The target was an RNA polymerase sigma-70 region 2 domain-containing protein from Caldisericota.

Target sequence: MNKDREKKILSEILNGDEVAFDEFYEEYFPKVYKYAYKRVKSREVVEDLTSETFIKVLKGLPHFEVREYGGLDVWIYKIERNVIRDWFRRNIGKETLPFEEEWENKFFPILNDPYVTMEVSEIRDFISNALDEIPAQYKEIINLRFFGRRSLKEIAMILGKTEDNVKVLQFRALNALRNRLKEKLDEK

Starting binder sequence: SFRRALRRMLDLYDEMVARSTGGASLDEVLEAREEFLRRTEEAVEEEKEAEEAEGELSEEDIEKQLDFIAGLAAILGMAELSSEEVEEYRRRQ

Folding the sequences together gives this model.
Amino acid sequence: MNKDREKKILSEILNGDEVAFDEFYEEYFPKVYKYAYKRVKSREVVEDLTSETFIKVLKGLPHFEVREYGGLDVWIYKIERNVIRDWFRRNIGKETLPFEEEWENKFFPILNDPYVTMEVSEIRDFISNALDEIPAQYKEIINLRFFGRRSLKEIAMILGKTEDNVKVLQFRALNALRNRLKEKLDEK
Amino acid sequence: SFRRALRRMLDLYDEMVARSTGGASLDEVLEAREEFLRRTEEAVEEEKEAEEAEGELSEEDIEKQLDFIAGLAAILGMAELSSEEVEEYRRRQ
Repeated sequence: MNKDREKKILSEILNGDEVAFDEFYEEYFPKVYKYAYKRVKSREVVEDLTSETFIKVLKGLPHFEVREYGGLDVWIYKIERNVIRDWFRRNIGKETLPFEEEWENKFFPILNDPYVTMEVSEIRDFISNALDEIPAQYKEIINLRFFGRRSLKEIAMILGKTEDNVKVLQFRALNALRNRLKEKLDEK
Repeated sequence: SFRRALRRMLDLYDEMVARSTGGASLDEVLEAREEFLRRTEEAVEEEKEAEEAEGELSEEDIEKQLDFIAGLAAILGMAELSSEEVEEYRRRQ
């Protein structure tokens, strides 16, 4: 939805225009629903999260400022992201984000798939080579956390370190990996 | 392509880290992380559409390549960094 239409439709909705609200709902419902479904995979929960998102959007509309960069789409996305995070904190745990669990389930199967094509094999080799080129202690953290699927608490116990220390090492390890990947991309 | 998508994701990661330094609050750090993940998803979808338009790779191969980048972005954008962890990163720059 373009910015001129955003301003007009918002004014119409705030003045109680039901047709404007229907247009707004039809535009955003599929986006909100799809986003929640990618993260939760339960229709009942997705419907609840979608409803909660729209309720919060409607409550916040009178206070929405057009000057927010990215406009209405970005604002609705931020609201939905928070709704989903709050749901996971209530249902899974405060320290676990749904995105982290989804990462491990999607990322690791791709790396360990024995039926990879030639093109996917080249990607795996590119990443593996980058991992071999960072300090061994950083490679160990990445292997334990993301390939070995260990929690930060488990890694702290394995390495004889505190959880906070492991968090700092994980951050440094990922930054080292990121730097090495960028260097390898620039070598071409 | 995979290399272009990876480069775009790494550039977005740099922006996230830059916004997370200099005394950023936890809320600001989390916001920067979520923006990084959102923009990476957009970049991956754009590269997927471009690869499908070229028609050289199967839809399955395109999906695998770009899912890998999304997964790597998720790993790089680790949740729950404290302001102390961000400041340590900045000191090592």

The structures and outcomes described here were computed with a structural model, so they are plausible predictions that no measurement has verified.

The first design carried R7L+E85W. On the binder's first helix, R7 lay against target L185, hydrogen-bonded to its backbone and formed a salt bridge with target D186, while E85 on helix 4 had no steady partner. Predicted binding was weaker than for the starting binder, which remained the current lead. The model could not place the variant reliably. Leucine cannot make arginine's polar bonds, which may explain the setback, although the tryptophan could also have contributed.

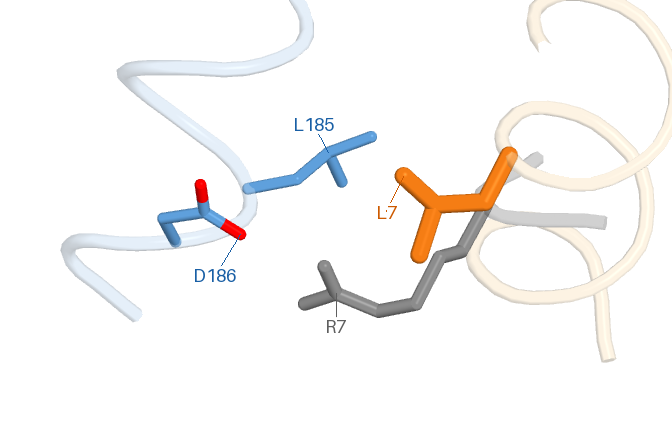
Binder mutation R7L beside target L185 and D186, with the old side chain in gray, the new one in orange and target residues in blue. These views use one predicted model apiece and draw its polar contacts as dashes; the description keeps to bonds found in a majority of the models.

A79K changed a binder loop alanine that had no lasting contact with the target. By the model, this design was about as likely to bind as the current lead, and it was set aside. The lysine only grazed target F171, and binder F68 lost touch with target I123 as the binder shifted. The added charge apparently found nothing to pair with.

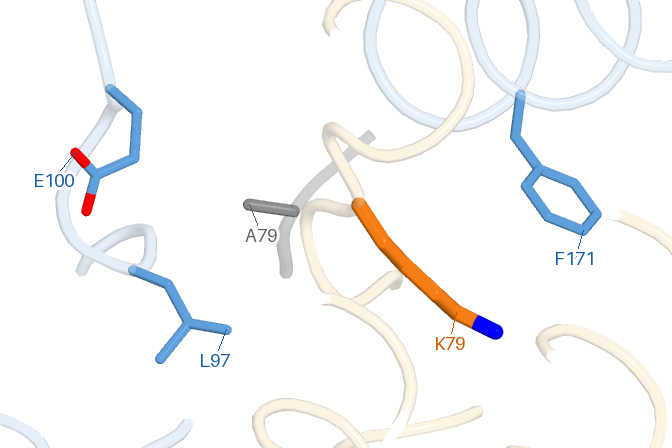
Binder mutation A79K, shown with target L97, E100 and F171.

L6V shortened a helix 1 leucine that rested against target F126 and L185. The modelled interface deteriorated, and no dependable binding arrangement emerged. Valine is also hydrophobic, but it branches closer to the backbone and is less suited to helices, so it may have failed to reach both partners or loosened the helix.

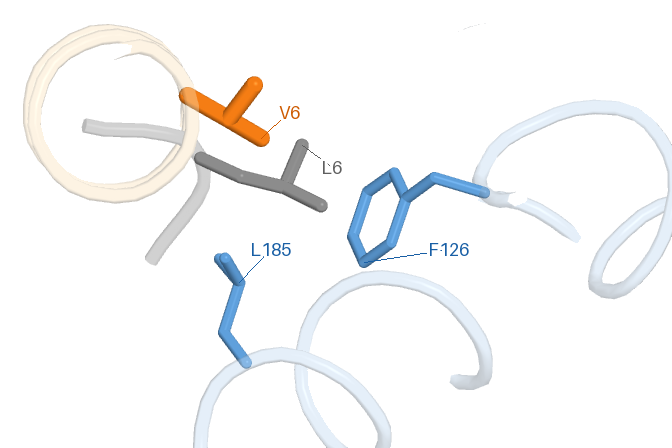
Binder mutation L6V next to target F126 and L185.

F2W enlarged the aromatic residue at the start of helix 1, where phenylalanine touched target I123 and F126. Predicted binding was much stronger, and this design became the current lead. The tryptophan kept both partners and added target E122. The binder also settled differently: its Q65 and I69 reached target V120 and I123, respectively, while its I75 left target L174. The broader ring probably covered this partly hydrophobic patch more fully and helped seat helix 3 beside it.

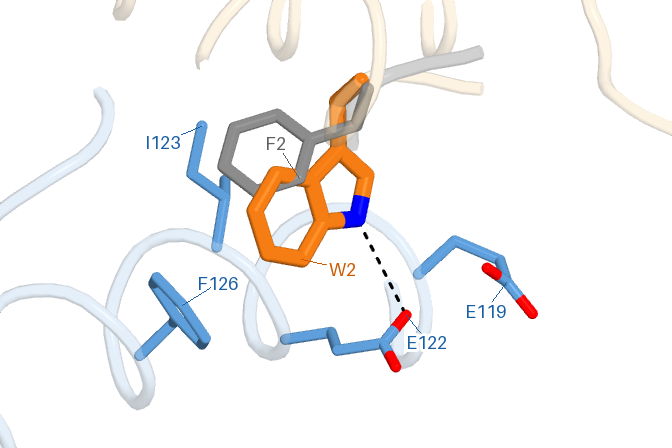
Binder mutation F2W among target E119, E122, I123 and F126.

L57Q+S83N altered a binder loop leucine that leaned on target E119 and a helix 4 serine that brushed target K167. The modelled interface was of much the same quality, so neither mutation was kept. The glutamine had no regular partner, and the asparagine stayed at the fringe of K167. Binder M78 and V86 gained contacts while binder K64 and D67 lost some, changes that may have offset each other.

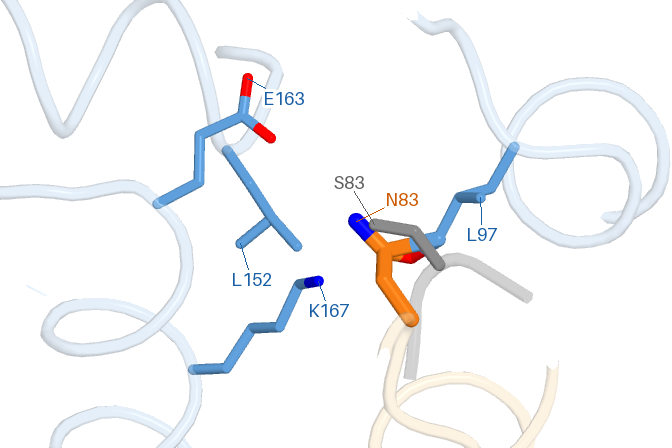
Binder mutation S83N near target L97, L152, E163 and K167, with the old binder overlaid on the new pose.

In L37V+F68P, the helix 2 leucine had touched target F99, and the helix 3 phenylalanine had sat among target F107, I110, L111, I123 and I127. Predicted binding hardly changed, and the current lead stayed. The valine lost F99, the proline retained only I123, and binder L57, D61 and K64 also gave up contacts. These losses do not explain the neutral result, especially as proline usually disrupts a helix.

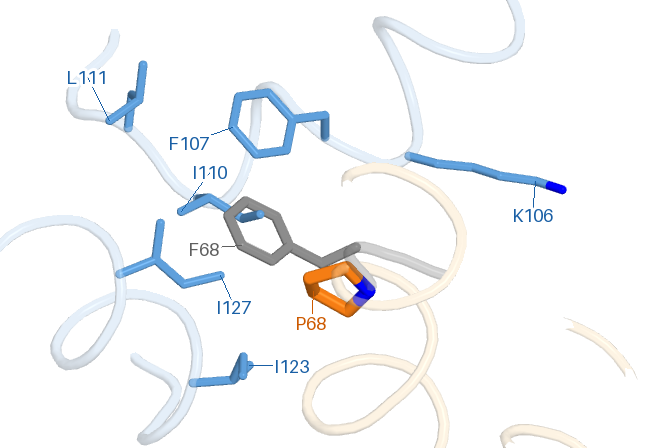
Binder mutation F68P with target K106, F107, I110, L111, I123 and I127.

D14Q removed a negative charge from helix 1, where the aspartate formed salt bridges with target R178 and K182. The model judged this design less likely to bind. Glutamine managed only a hydrogen bond to K182, and binder K64 slipped away from target I110. A neutral amide was probably a poor substitute for a carboxylate facing positively charged side chains.

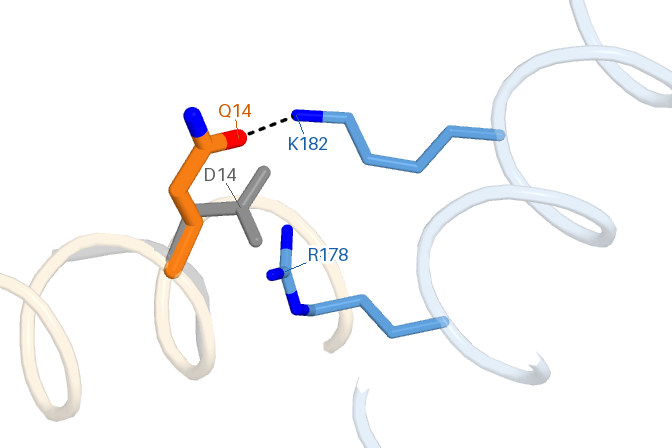
Binder mutation D14Q beside target R178 and K182, with the old binder overlaid on the new pose.

F68L+E80F replaced the helix 3 phenylalanine in the target's hydrophobic patch around F107 and I123, together with a binder loop glutamate that lay against target F171. The modelled interface improved greatly, and both mutations joined F2W in the current lead. L68 touched target F107, I110, I123 and R124, while F80 stayed on F171. Binder I75, A79 and L81 picked up target L174, Q170 and V168, respectively. An aromatic ring plausibly suited F171 better than a charged group, and leucine preserved hydrophobic contact, but neither mutation was tried alone, so the credit cannot be divided.

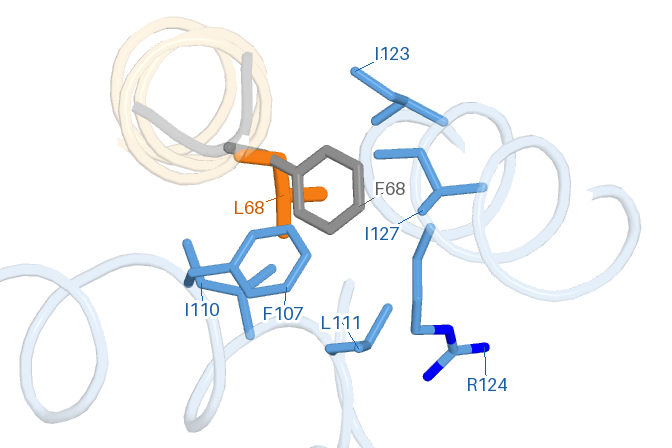
Binder mutation F68L among target F107, I110, L111, I123, R124 and I127, with the old binder overlaid on the new pose.

L10M changed a helix 1 leucine nestled against target R178, L181 and K182. Predicted binding weakened. Methionine held on to L181 alone, and although binder L26 reached target I92 in the shifted complex, binder L81, V86 and Y89 lost contacts. Leucine's branched shape probably fitted against the hydrocarbon stems of R178 and K182 better than a flexible, unbranched chain did.

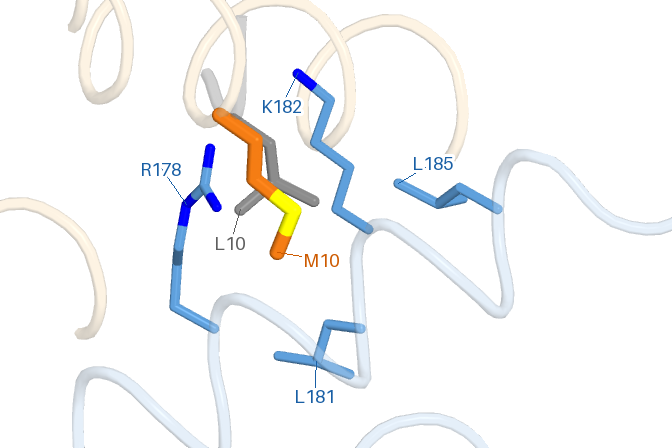
Binder mutation L10M facing target R178, L181, K182 and L185.

L37A trimmed a helix 2 leucine that by then only skimmed target F99. This design was neither more nor less likely to bind, by the model, and was not carried forward. Alanine made no persistent contact, and a shift brought both gains and losses elsewhere. As with the earlier valine, the result suggested that this position contributed little.

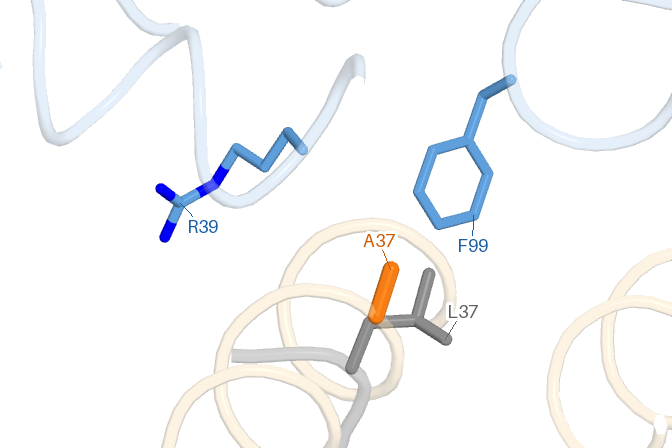
Binder mutation L37A, shown with target R39 and F99.

L30D+R92N combined changes to a helix 2 leucine without a steady partner and a helix 4 arginine that formed a salt bridge with target D164. Predicted binding stayed level, leaving the current lead in place. Binder D30 made a salt bridge with target K78, which binder E34 also touched, and N92 hydrogen-bonded to D164. Gaining a charge pair in one place may have balanced losing one in another.

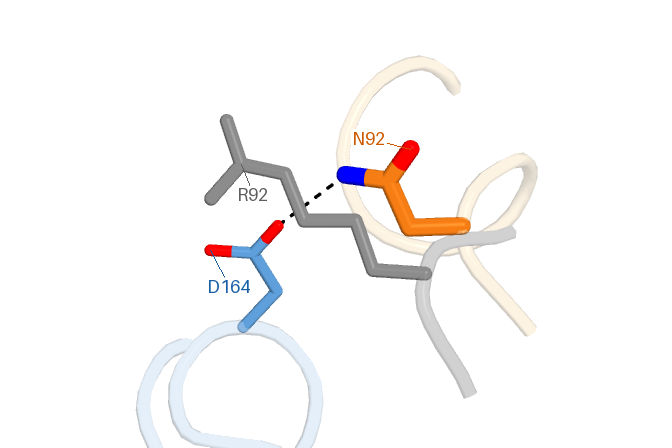
Binder mutation R92N next to target D164.

Y13Q+L72I replaced a helix 1 tyrosine lying on target R178 and a helix 3 leucine in light contact with target F107, L177 and L181. The modelled interface deteriorated sharply. Q13 still touched R178, and I72 met target F107 and I127, but the binder moved. Its L76 and A79 gained contacts, whereas its R3 lost a salt bridge with target E122, its D61 left target V120, and its Q65 lost a hydrogen bond to the backbone of target E119. Removing the ring or altering the branching could have caused this movement, and the design did not distinguish between them.

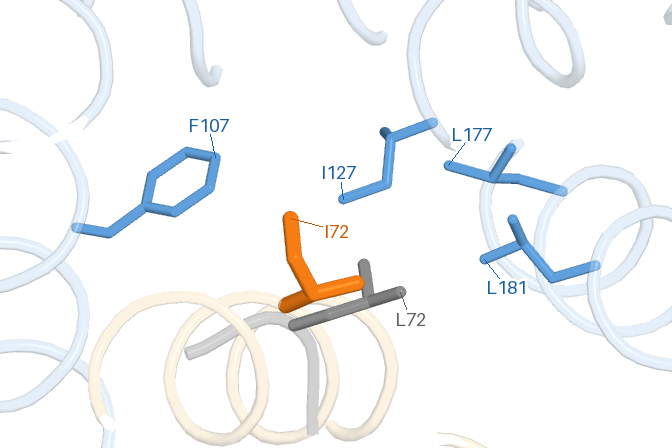
Binder mutation L72I among target F107, I127, L177 and L181.

I75M changed a helix 3 isoleucine surrounded by target W103, F107, F146 and L174. There was no appreciable change in predicted binding, and isoleucine was retained. Methionine kept all those partners except F107. Binder Y13, L30 and E31 gained interactions, while binder L81 and V86 lost some. This pocket seemed to accept either hydrophobic shape.

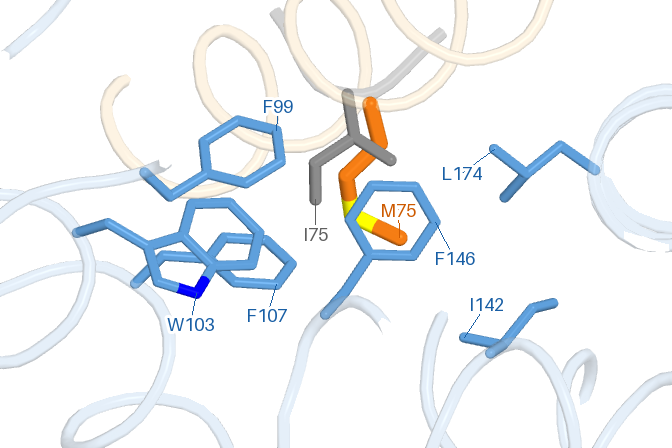
Binder mutation I75M with target F99, W103, F107, I142, F146 and L174.

L26K put a positive charge on helix 2, at a leucine with no consistent target contact. The modelled interface was essentially unchanged, and so the current lead stood. The lysine found no partner either, probably because this position lay outside the main binding surface.

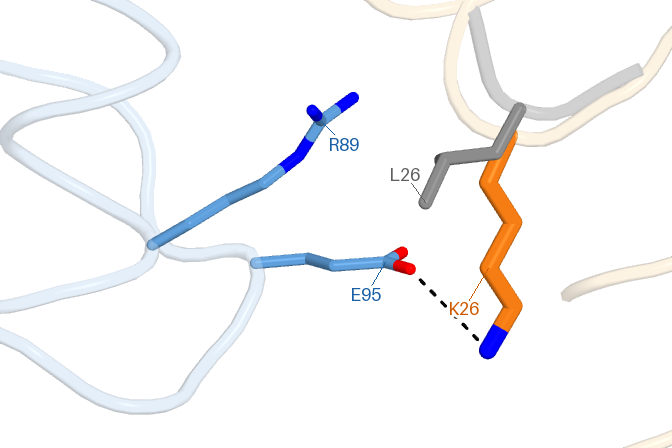
Binder mutation L26K, shown with target R89 and E95.

A70R lengthened a helix 3 alanine that had no stable contact with the target. By the model, this design was more likely to bind, and it became the current lead. The arginine lay against target W103. As the binder shifted, its V17 reached target F171, its L72 met target I127, and its M78 backbone hydrogen-bonded to target Q170. In exchange, binder D14 and E41 lost salt bridges with target K182 and R39, respectively, and binder R38 left target Y77. Arginine's long chain and flat, charged tip suit an aromatic surface, which may explain the gain along with the repositioning.

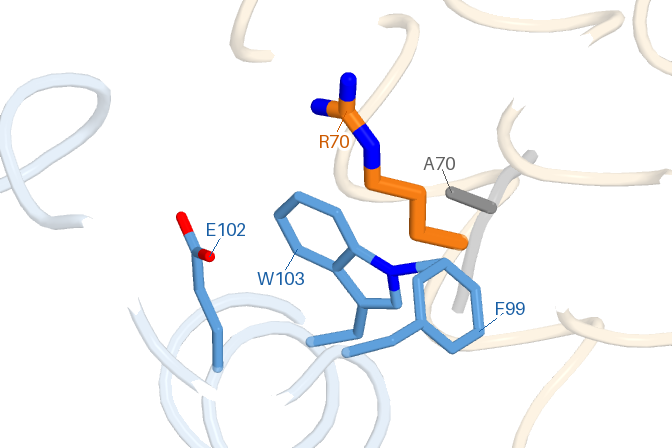
Binder mutation A70R near target F99, E102 and W103.

The best design overall carried F2W+F68L+A70R+E80F. Its predicted binding was far stronger than that of the starting binder, and its interface was modelled with confidence.

Final binder sequence: SWRRALRRMLDLYDEMVARSTGGASLDEVLEAREEFLRRTEEAVEEEKEAEEAEGELSEEDIEKQLDLIRGLAAILGMAFLSSEEVEEYRRRQ

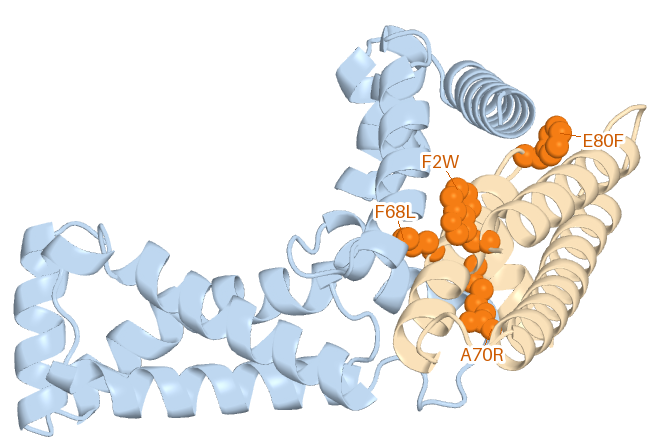
The whole final complex, with the target in pale blue, the binder in pale orange and the side chains that differ from the start as orange spheres.

The predictions favored a binder that gripped this target mainly through helices 1 and 3 and the loop after helix 3. On helix 1, they preferred tryptophan at position 2 against target E122, I123 and F126, with leucines at position 6 against target F126 and L185 and at position 10 against target R178, L181 and K182. Complementary charges bordered these residues: binder R7 paired with target D186, D11 with target K182, and D14 with target R178.

On helix 3, the favored design placed hydrophobic side chains at positions 68, 72 and 75 against the target surface that included F107, I123, I127 and F146, and an arginine at 70 against target W103. Leucine at 68 and phenylalanine at 80, the latter on target F171, were favored as a pair. Position 75 accepted methionine, and the mutations tried at binder positions 26, 30, 37, 57, 79, 83 and 92 made little predicted difference.

The model argued against shortening binder L6 to valine, swapping L10 for methionine or neutralizing D14. It also disfavored R7L+E85W and, most strongly, Y13Q+L72I, so the cautious choice was to keep the original residues at all four of those positions.